Mutating a Minibinder Against a STAS Domain-Containing Protein

The target is a STAS domain-containing protein from Anaerolineae.

Target sequence: MGFEVNWLIPERVIGIEASGTITEADLMWLNDVLYDSMEEQSLHIVYDASAVQKPFLDLERRAQLLPALTDERMGWMVIVNTVSPVLHFLTTSFASKIKRPIAGATNIEEAMATLSHLDATLATSIEDIA

Starting binder sequence: NEVARKLRILLKLLKRALKLMKQPGEAGEAAKEEAKLAFKVFIRLFKKYVDKDDEEAKDIKKEFKLFRKELVKEHPDFDEEFEELYEEFEAQ

Backbone model:
Amino acid sequence: MGFEVNWLIPERVIGIEASGTITEADLMWLNDVLYDSMEEQSLHIVYDASAVQKPFLDLERRAQLLPALTDERMGWMVIVNTVSPVLHFLTTSFASKIKRPIAGATNIEEAMATLSHLDATLATSIEDIA
Amino acid sequence: NEVARKLRILLKLLKRALKLMKQPGEAGEAAKEEAKLAFKVFIRLFKKYVDKDDEEAKDIKKEFKLFRKELVKEHPDFDEEFEELYEEFEAQ
């Protein structure tokens, strides 16, 4: 099925839900979306792969297809709803390979709290919405 | 050695998933899929590093062979995909 993306905080935090079989075309599409989503401030990611059936196993090729993740404007990646320790291992191994700061959270609410702690500028945005 | 550390982590994840396969229903089926995934990732990582003259890689291969003896004993009916993956591993 690939990736579905939604803004969790416009221009600042993008939610990515992965599902089904992840292909090269899916990775290329995601890369384009990430580049199109970048502005002047850091873009953080909340990543949910809990519905993935067949992950993309080649980490070298994955890195080649996702150069946006090495851009200076990329921020933290928070992994949520991780029920598969192996999927978590793949994600953390990939993040380490491309030197992307990573954190874990149980759900999106906890992920947003974690991001607000890691990037104080998000707290201003969240409070303004309330 | 970072490669060896990652391979040992994958072996631990594989062992955990195989124990969890004994659970009934969806939990057991999810654990079975987790075990297959752990094995696929292990083989792929090991293949990338098998040509290195690395004593830790040799030790990890021994650890996996011992683990497989336990696997065959506890899960003698594990499916064809696992046997195919193991044959691929032995070809290294």

Structures and outcomes alike are computed, not measured: each effect reported here rests on how a structure prediction model rates the interface.

1. Problem: The starting binder is our first parent sequence. Its Leu37, on helix 2, packs against the target's Pro55, Val86 and Leu87. Should I expect leucine 37 to glycine to leave binding to the target intact, or change it?
Solution: Change it, for the worse, and by a large predicted margin. The parent sequence stays. The model no longer settles on a placement for the binder, so no new contacts can be read. Glycine has no side chain to fill a greasy site, which probably explains the loss.

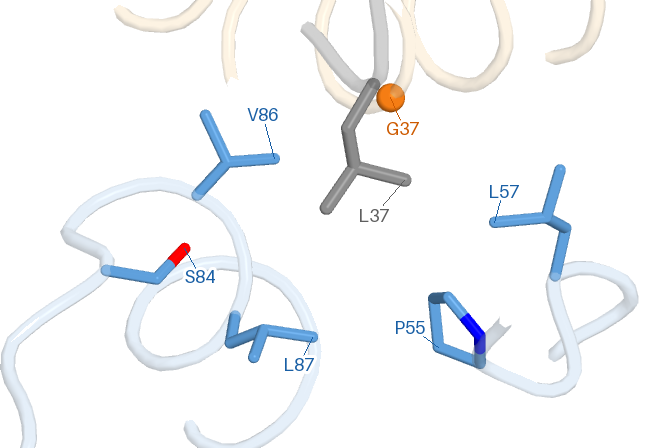
Leucine 37 to glycine, laid onto the parent's pose, with the old side chain gray, the new residue orange and the target's Pro55, Leu57, Ser84, Val86 and Leu87 blue. These views use one predicted model apiece and draw its polar contacts as dashes; only those that persist from model to model count as bonds in the text.

2. Problem: This mutant carries two helix 2 mutations, glutamate 34 to leucine and leucine 37 to tyrosine. In the parent, Glu34 hydrogen-bonds to the target's Ser84 and to the backbone of its Val86, while Leu37 packs on Pro55, Val86 and Leu87. What does the pair do to the strength of the complex?
Solution: It weakens it, with a large predicted drop, and the parent is kept. The binding pose is lost in the model. Leucine cannot make glutamate's hydrogen bonds, and tyrosine is bulkier than leucine; either could be to blame, and this mutant cannot separate them.

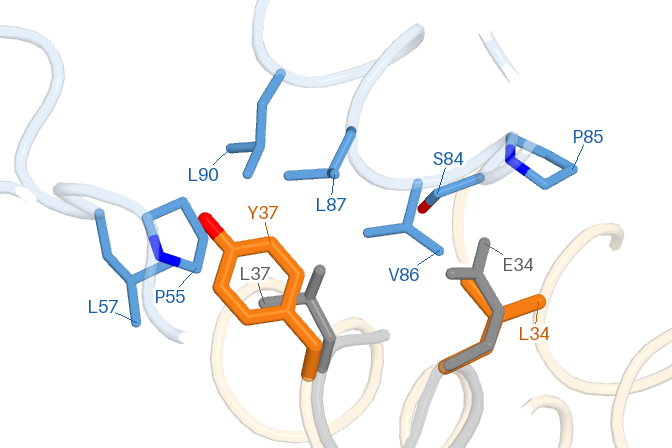
Leucine 37 to tyrosine and glutamate 34 to leucine, laid onto the parent's pose, near the target's Pro55, Ser84, Val86 and Leu87.

3. Problem: Now take lysine 6 to isoleucine on helix 1 with arginine 44 to phenylalanine on helix 2. Lys6 packs on the target's Phe89; Arg44 packs on Leu57 and Asp58 and forms a salt bridge with Asp58. Does the double mutant hold on to the target more tightly?
Solution: Seemingly yes; the predicted gain is plain, and this mutant becomes the parent sequence. Ile6 still packs on Phe89, and Phe44 still covers Leu57 and Asp58, though without the salt bridge. The binder's Tyr49 now also reaches the target's Glu60. Perhaps greasy side chains suit Phe89 and Leu57 better than charged ones, but the two mutations share the credit.

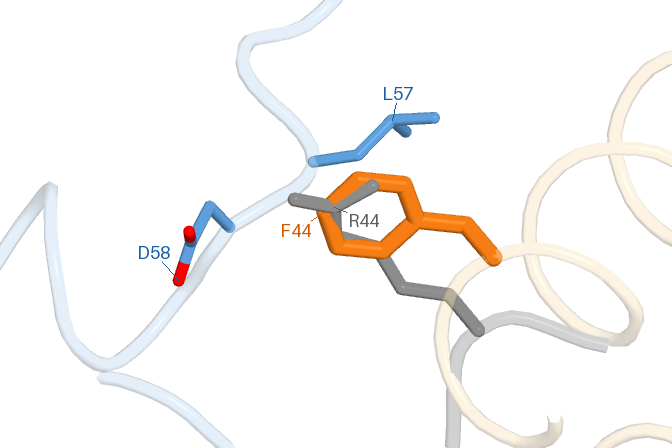
Arginine 44 to phenylalanine beside the target's Leu57 and Asp58.

4. Problem: Glutamate 34 to tyrosine is paired with lysine 48 to alanine, both on helix 2. Glu34 hydrogen-bonds to the target's Ser84 and the backbone of Val86, and packs on Pro85 too; Lys48 forms a salt bridge with Asp58. Should I expect these mutations to leave binding intact, or change it?
Solution: Change it, for the worse; the predicted loss is large and the parent stays. No reliable pose remains. Tyrosine lacks glutamate's charge, and alanine cannot pair with an aspartate, so each mutation plausibly costs something.

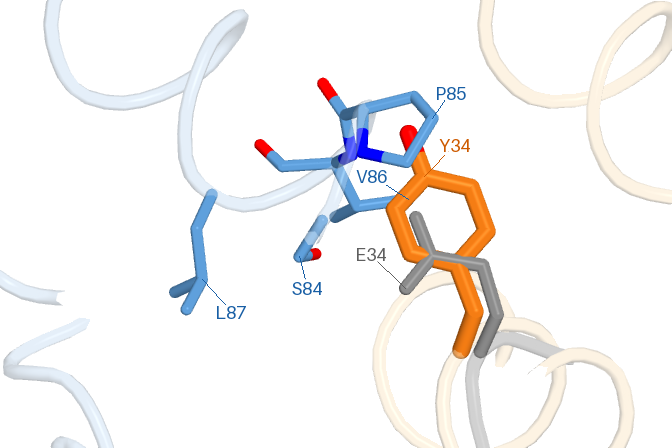
Glutamate 34 to tyrosine, laid onto the parent's pose, near the target's Ser84, Pro85, Val86 and Leu87.

5. Problem: Isoleucine 6 to tyrosine, on helix 1, joins glutamate 34 to proline, on helix 2. Ile6 packs on the target's Phe89, and Glu34 holds Ser84 and Val86 by hydrogen bonds. What does this do to the strength of the complex?
Solution: It weakens it severely, according to the prediction, so the parent is unchanged. The model cannot place this binder with confidence. Proline is a poor fit inside a helix and has no polar side chain, a likely source of trouble, though tyrosine 6 may contribute.

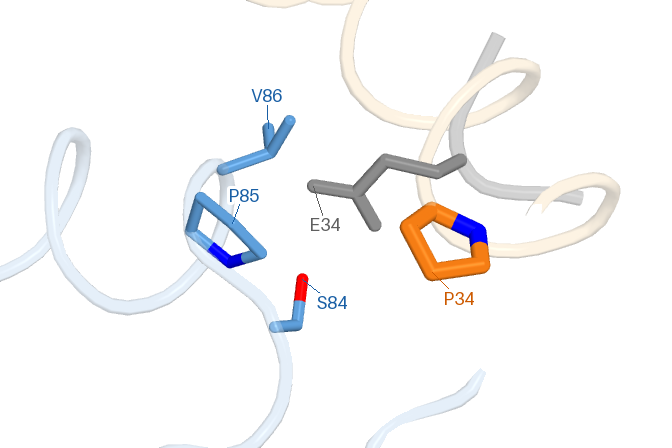
Glutamate 34 to proline near the target's Ser84, Pro85 and Val86.

6. Problem: Glutamate 34 to aspartate keeps the negative charge on a shorter side chain; leucine 37 to phenylalanine swaps one greasy residue for a larger one. The old residues are the hydrogen-bonding Glu34, at the target's Ser84 and Val86, and Leu37, packed on Pro55, Val86 and Leu87. Does the mutant hold on more tightly?
Solution: Seemingly not; its predicted grip loosens greatly, and the parent stands. Again the pose dissolves. The reach of residue 34 and the size of residue 37 may both matter here, but their effects cannot be told apart.

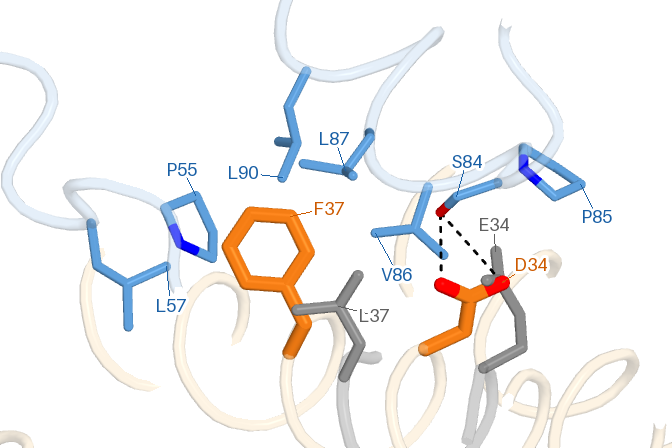
Leucine 37 to phenylalanine and glutamate 34 to aspartate near the target's Pro55, Ser84, Val86 and Leu87.

7. Problem: Leucine 10 to phenylalanine, on helix 1, comes with leucine 37 to isoleucine, on helix 2. Leu10 packs on the target's Phe89, and Leu37 on Pro55, Val86 and Leu87. Should I expect binding to stay intact, or change?
Solution: Change, for the worse, by a large predicted margin; the parent is retained. The model finds no dependable pose. Both new residues are still greasy, so hydrophobic character alone is evidently not enough; shape may count, at one position or both.

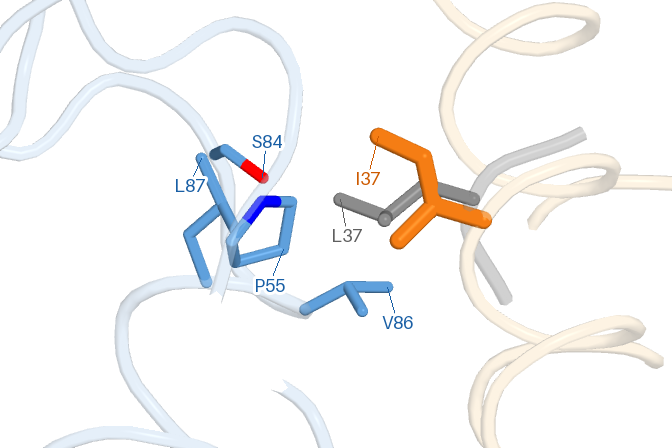
Leucine 37 to isoleucine near the target's Pro55, Ser84, Val86 and Leu87.

8. Problem: Leucine 13 to isoleucine, on helix 1, is combined with tyrosine 49 to isoleucine, on helix 2. Leu13 packs on the target's Pro85, Val86 and Phe89; Tyr49 hydrogen-bonds to Asp58 and packs on Glu60. What happens to the strength of the complex?
Solution: It falls, plainly but not drastically, in the prediction, and the parent remains. Ile13 keeps only Pro85, and Ile49 has no lasting contact with the target. Isoleucine cannot hydrogen-bond through its side chain, which likely accounts for part of the loss.

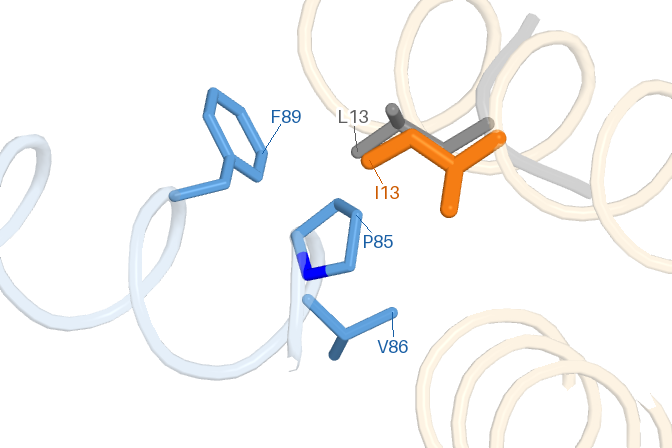
Leucine 13 to isoleucine near the target's Pro85, Val86 and Phe89.

9. Problem: On helix 2, phenylalanine 44 to leucine meets tyrosine 49 to phenylalanine. Phe44 packs on the target's Leu57 and Asp58, while Tyr49 hydrogen-bonds to Asp58 and packs on Glu60. Does this mutant hold on to the target more tightly?
Solution: Seemingly not; its grip is predicted to loosen, by a plain amount, and the parent is kept. Leu44 touches Leu57 but not Asp58, and Phe49 still packs on Glu60 without the hydrogen bond. The smaller side chain at 44 and the missing hydroxyl at 49 are both plausible causes.

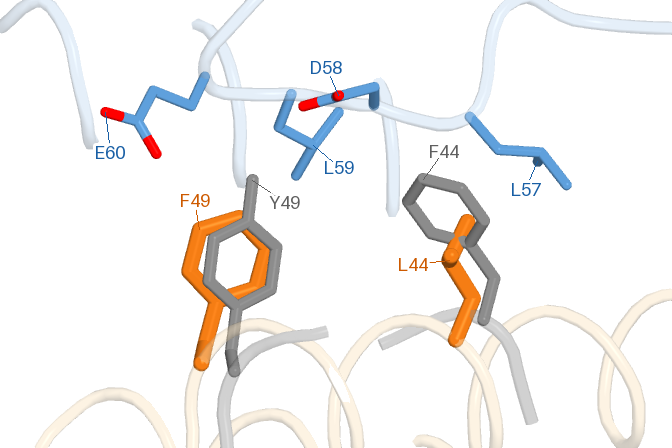
Tyrosine 49 to phenylalanine and phenylalanine 44 to leucine near the target's Leu57, Asp58, Leu59 and Glu60.

10. Problem: Two tyrosines go in together: isoleucine 6 to tyrosine and glutamate 34 to tyrosine. Ile6 sits against the target's Phe89, and Glu34 hydrogen-bonds to Ser84 and the backbone of Val86. Should I expect binding to survive intact, or change?
Solution: Change, for the worse, with a large predicted loss; the parent carries on. The modelled binder has no settled position. Losing the carboxylate at 34 is a reasonable suspect, but tyrosine 6 is not cleared.

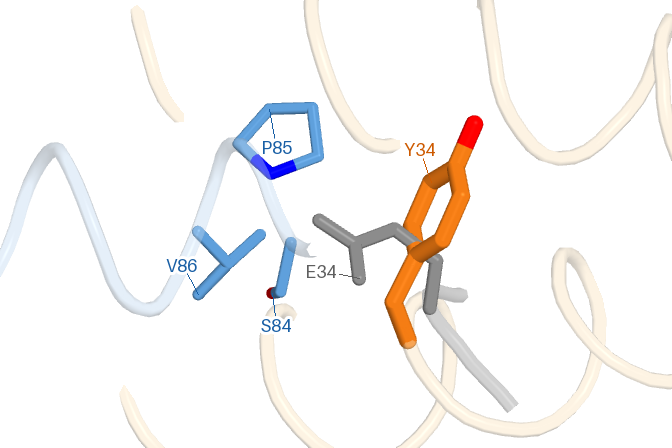
Glutamate 34 to tyrosine, laid onto the parent's pose, near the target's Ser84, Pro85 and Val86.

11. Problem: Here glutamate 34 to asparagine stands alone. Glu34 makes hydrogen bonds to the target's Ser84 and the backbone of Val86, and packs on Ser84, Pro85 and Val86. What does the mutation do to the strength of the complex?
Solution: It weakens it, by a plain predicted amount, so the parent is not replaced. Asn34 still hydrogen-bonds to Ser84 but loses Pro85 and Val86. Asparagine is polar yet shorter and uncharged, which probably limits what it can hold.

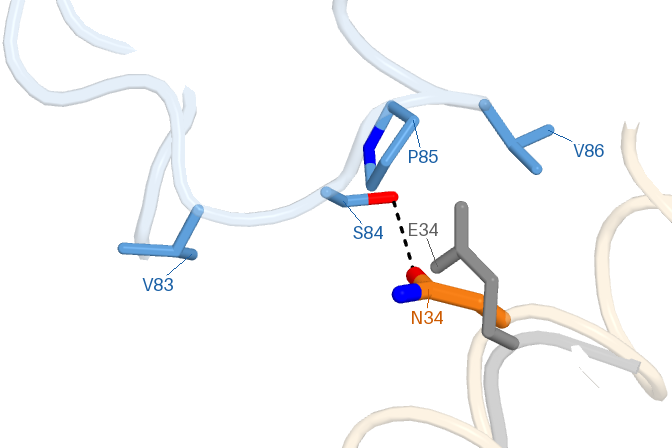
Glutamate 34 to asparagine near the target's Val83, Ser84, Pro85 and Val86.

12. Problem: Leucine 13 to isoleucine returns, now with leucine 37 to valine. Leu13 packs on the target's Pro85, Val86 and Phe89; Leu37 packs on Pro55, Val86 and Leu87. Does the mutant hold on more tightly?
Solution: Seemingly not; a large loss is predicted, and the parent stays. The pose is no longer trustworthy. Valine is smaller than leucine, so position 37 may be underfilled, though isoleucine 13 may add to the damage.

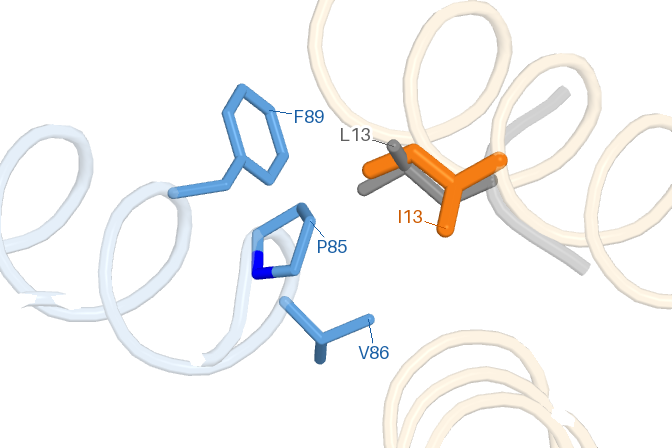
Leucine 13 to isoleucine near the target's Pro85, Val86 and Phe89.

13. Problem: Leucine 37 to methionine is a single mutation, greasy for greasy. Leu37 packs on the target's Pro55, Val86 and Leu87. Should I expect it to leave binding intact, or change it?
Solution: Change it, for the worse, plainly though not severely, by the model's estimate. The parent is retained. Met37 keeps Val86 and Leu87 but lets go of Pro55. Its longer, more flexible side chain may fill the site less well.

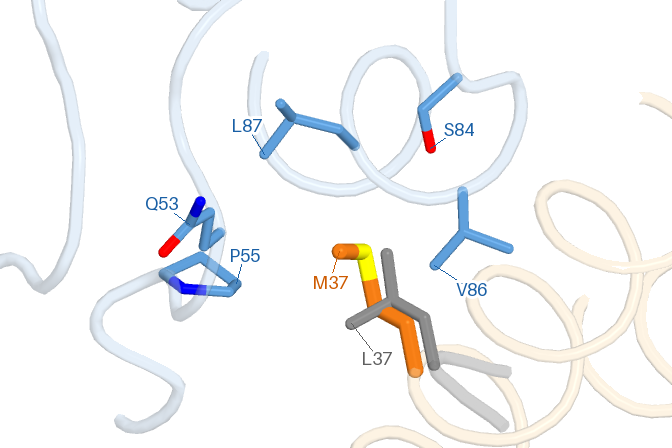
Leucine 37 to methionine near the target's Gln53, Pro55, Ser84, Val86 and Leu87.

14. Problem: Glutamate 34 to isoleucine is joined by phenylalanine 44 to alanine. Glu34 hydrogen-bonds to the target's Ser84 and Val86 backbone; Phe44 packs on Leu57 and Asp58. What does the pair do to the strength of the complex?
Solution: It weakens it, and the predicted drop is large; the parent holds its place. No firm pose comes out of the model. Isoleucine gives up the hydrogen bonds and alanine gives up most of the aromatic bulk, so both may hurt.

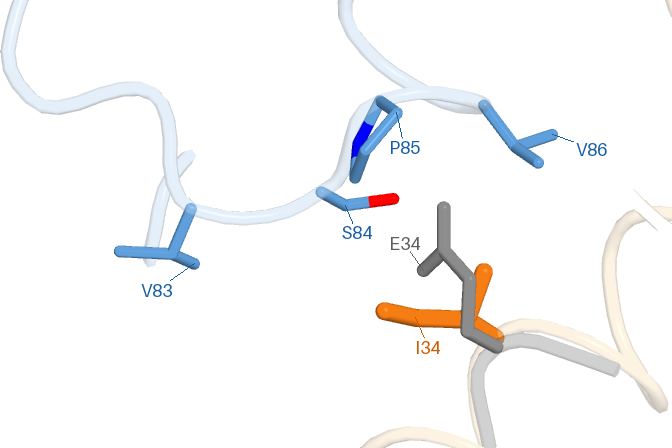
Glutamate 34 to isoleucine, laid onto the parent's pose, near the target's Val83, Ser84, Pro85 and Val86.

15. Problem: Leucine 45 to phenylalanine, on helix 2, is made alone. Leu45 has only a marginal contact with the target's Leu57. Does the mutant hold on to the target more tightly?
Solution: Seemingly yes, with a plain predicted gain, and it becomes the parent sequence. Phe45 packs on the target's Leu59 and Leu90. The binder's Val41 picks up Val86, while Tyr49 gives up Glu60. A larger aromatic side chain probably covers more of this greasy patch.

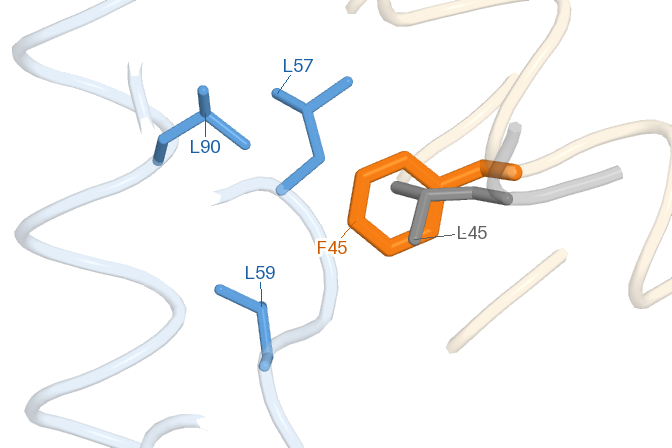
Leucine 45 to phenylalanine near the target's Leu57, Leu59 and Leu90.

16. Problem: Valine 41 to alanine, on helix 2, goes with tyrosine 86 to phenylalanine, on helix 4. The binder's Val41 packs on the target's Val86 and Leu90; the binder's Tyr86 has no steady contact with the target. Should I expect binding to stay intact, or change?
Solution: Change, for the better, by a plain predicted margin, and this mutant is the new parent sequence. Yet Ala41 is left with a faint touch on Leu57, and Phe86 still meets nothing on the target. The contacts do not explain the gain, nor can it be assigned to either mutation.

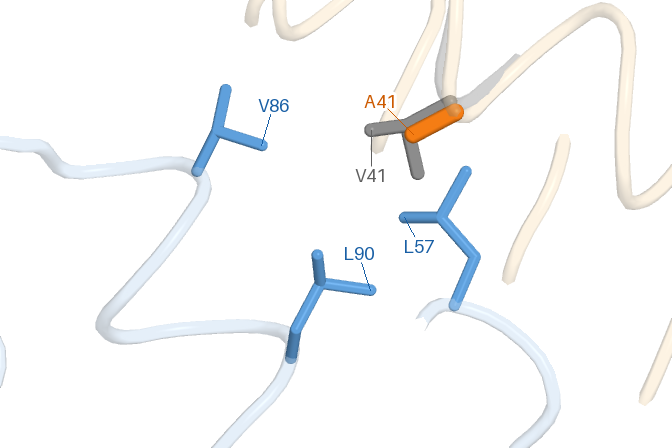
Valine 41 to alanine near the target's Leu57, Val86 and Leu90.

17. Problem: Leucine 13 to phenylalanine, on helix 1, accompanies glutamate 34 to lysine, on helix 2. Leu13 packs on the target's Pro85, Val86 and Phe89; Glu34 hydrogen-bonds to Ser84 and the backbone of Val86. What does this do to the strength of the complex?
Solution: It weakens it, by a large predicted margin, and the parent is kept. Phe13 retains all three of its neighbors, whereas Lys34 only grazes Val83. Reversing the charge at 34 looks the likelier cause, although the mutations are not tested separately.

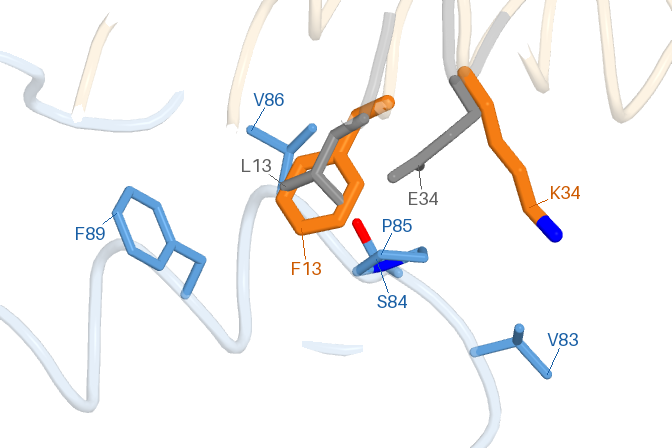
Leucine 13 to phenylalanine and glutamate 34 to lysine near the target's Val83, Ser84, Pro85, Val86 and Phe89.

The overall best is the mutant from problem 16, carrying isoleucine 6, alanine 41, phenylalanine 44, phenylalanine 45 and phenylalanine 86. It is predicted to be far better than the starting binder, with a confidently modelled interface.

Best binder sequence: NEVARILRILLKLLKRALKLMKQPGEAGEAAKEEAKLAFKAFIFFFKKYVDKDDEEAKDIKKEFKLFRKELVKEHPDFDEEFEELFEEFEAQ

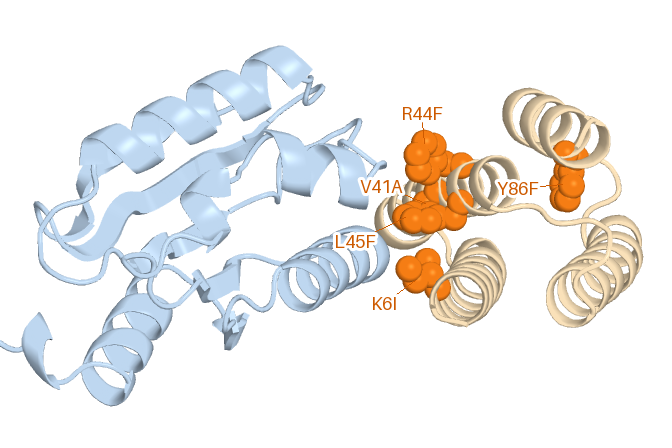
The whole final complex, with the target pale blue, the binder pale orange and the side chains that differ from the start shown as orange spheres.

What does this target want from a binder? The predictions favor a greasy helix 1 face, with Ile6, Ile9, Leu10 and Leu13 gathered around the target's Phe89. Isoleucine 6 arrives in a successful pair, while tyrosine there appears only in failing pairs.

On helix 2, keep glutamate at 34, where it serves the target's Ser84 and Val86. Asparagine alone costs binding in the model, and every other replacement sits in a mutant that fares far worse. Keep leucine at 37, against Pro55, Val86 and Leu87: glycine and methionine each do worse alone, and the bulkier or branched substitutes fail in company.

Phenylalanine suits position 44, beside Leu57 and Asp58, though its gain is shared with isoleucine 6. Phenylalanine at 45, over Leu59 and Leu90, has the clearest support, since it is tested alone. Lys48 offers a positive charge to Asp58 and is best left in place, though its removal is tried only alongside a change at 34.

Avoid, then, trading away the glutamate at 34 or reshaping leucine 37. Treat alanine 41 and phenylalanine 86 as a helpful pair whose benefit remains unexplained.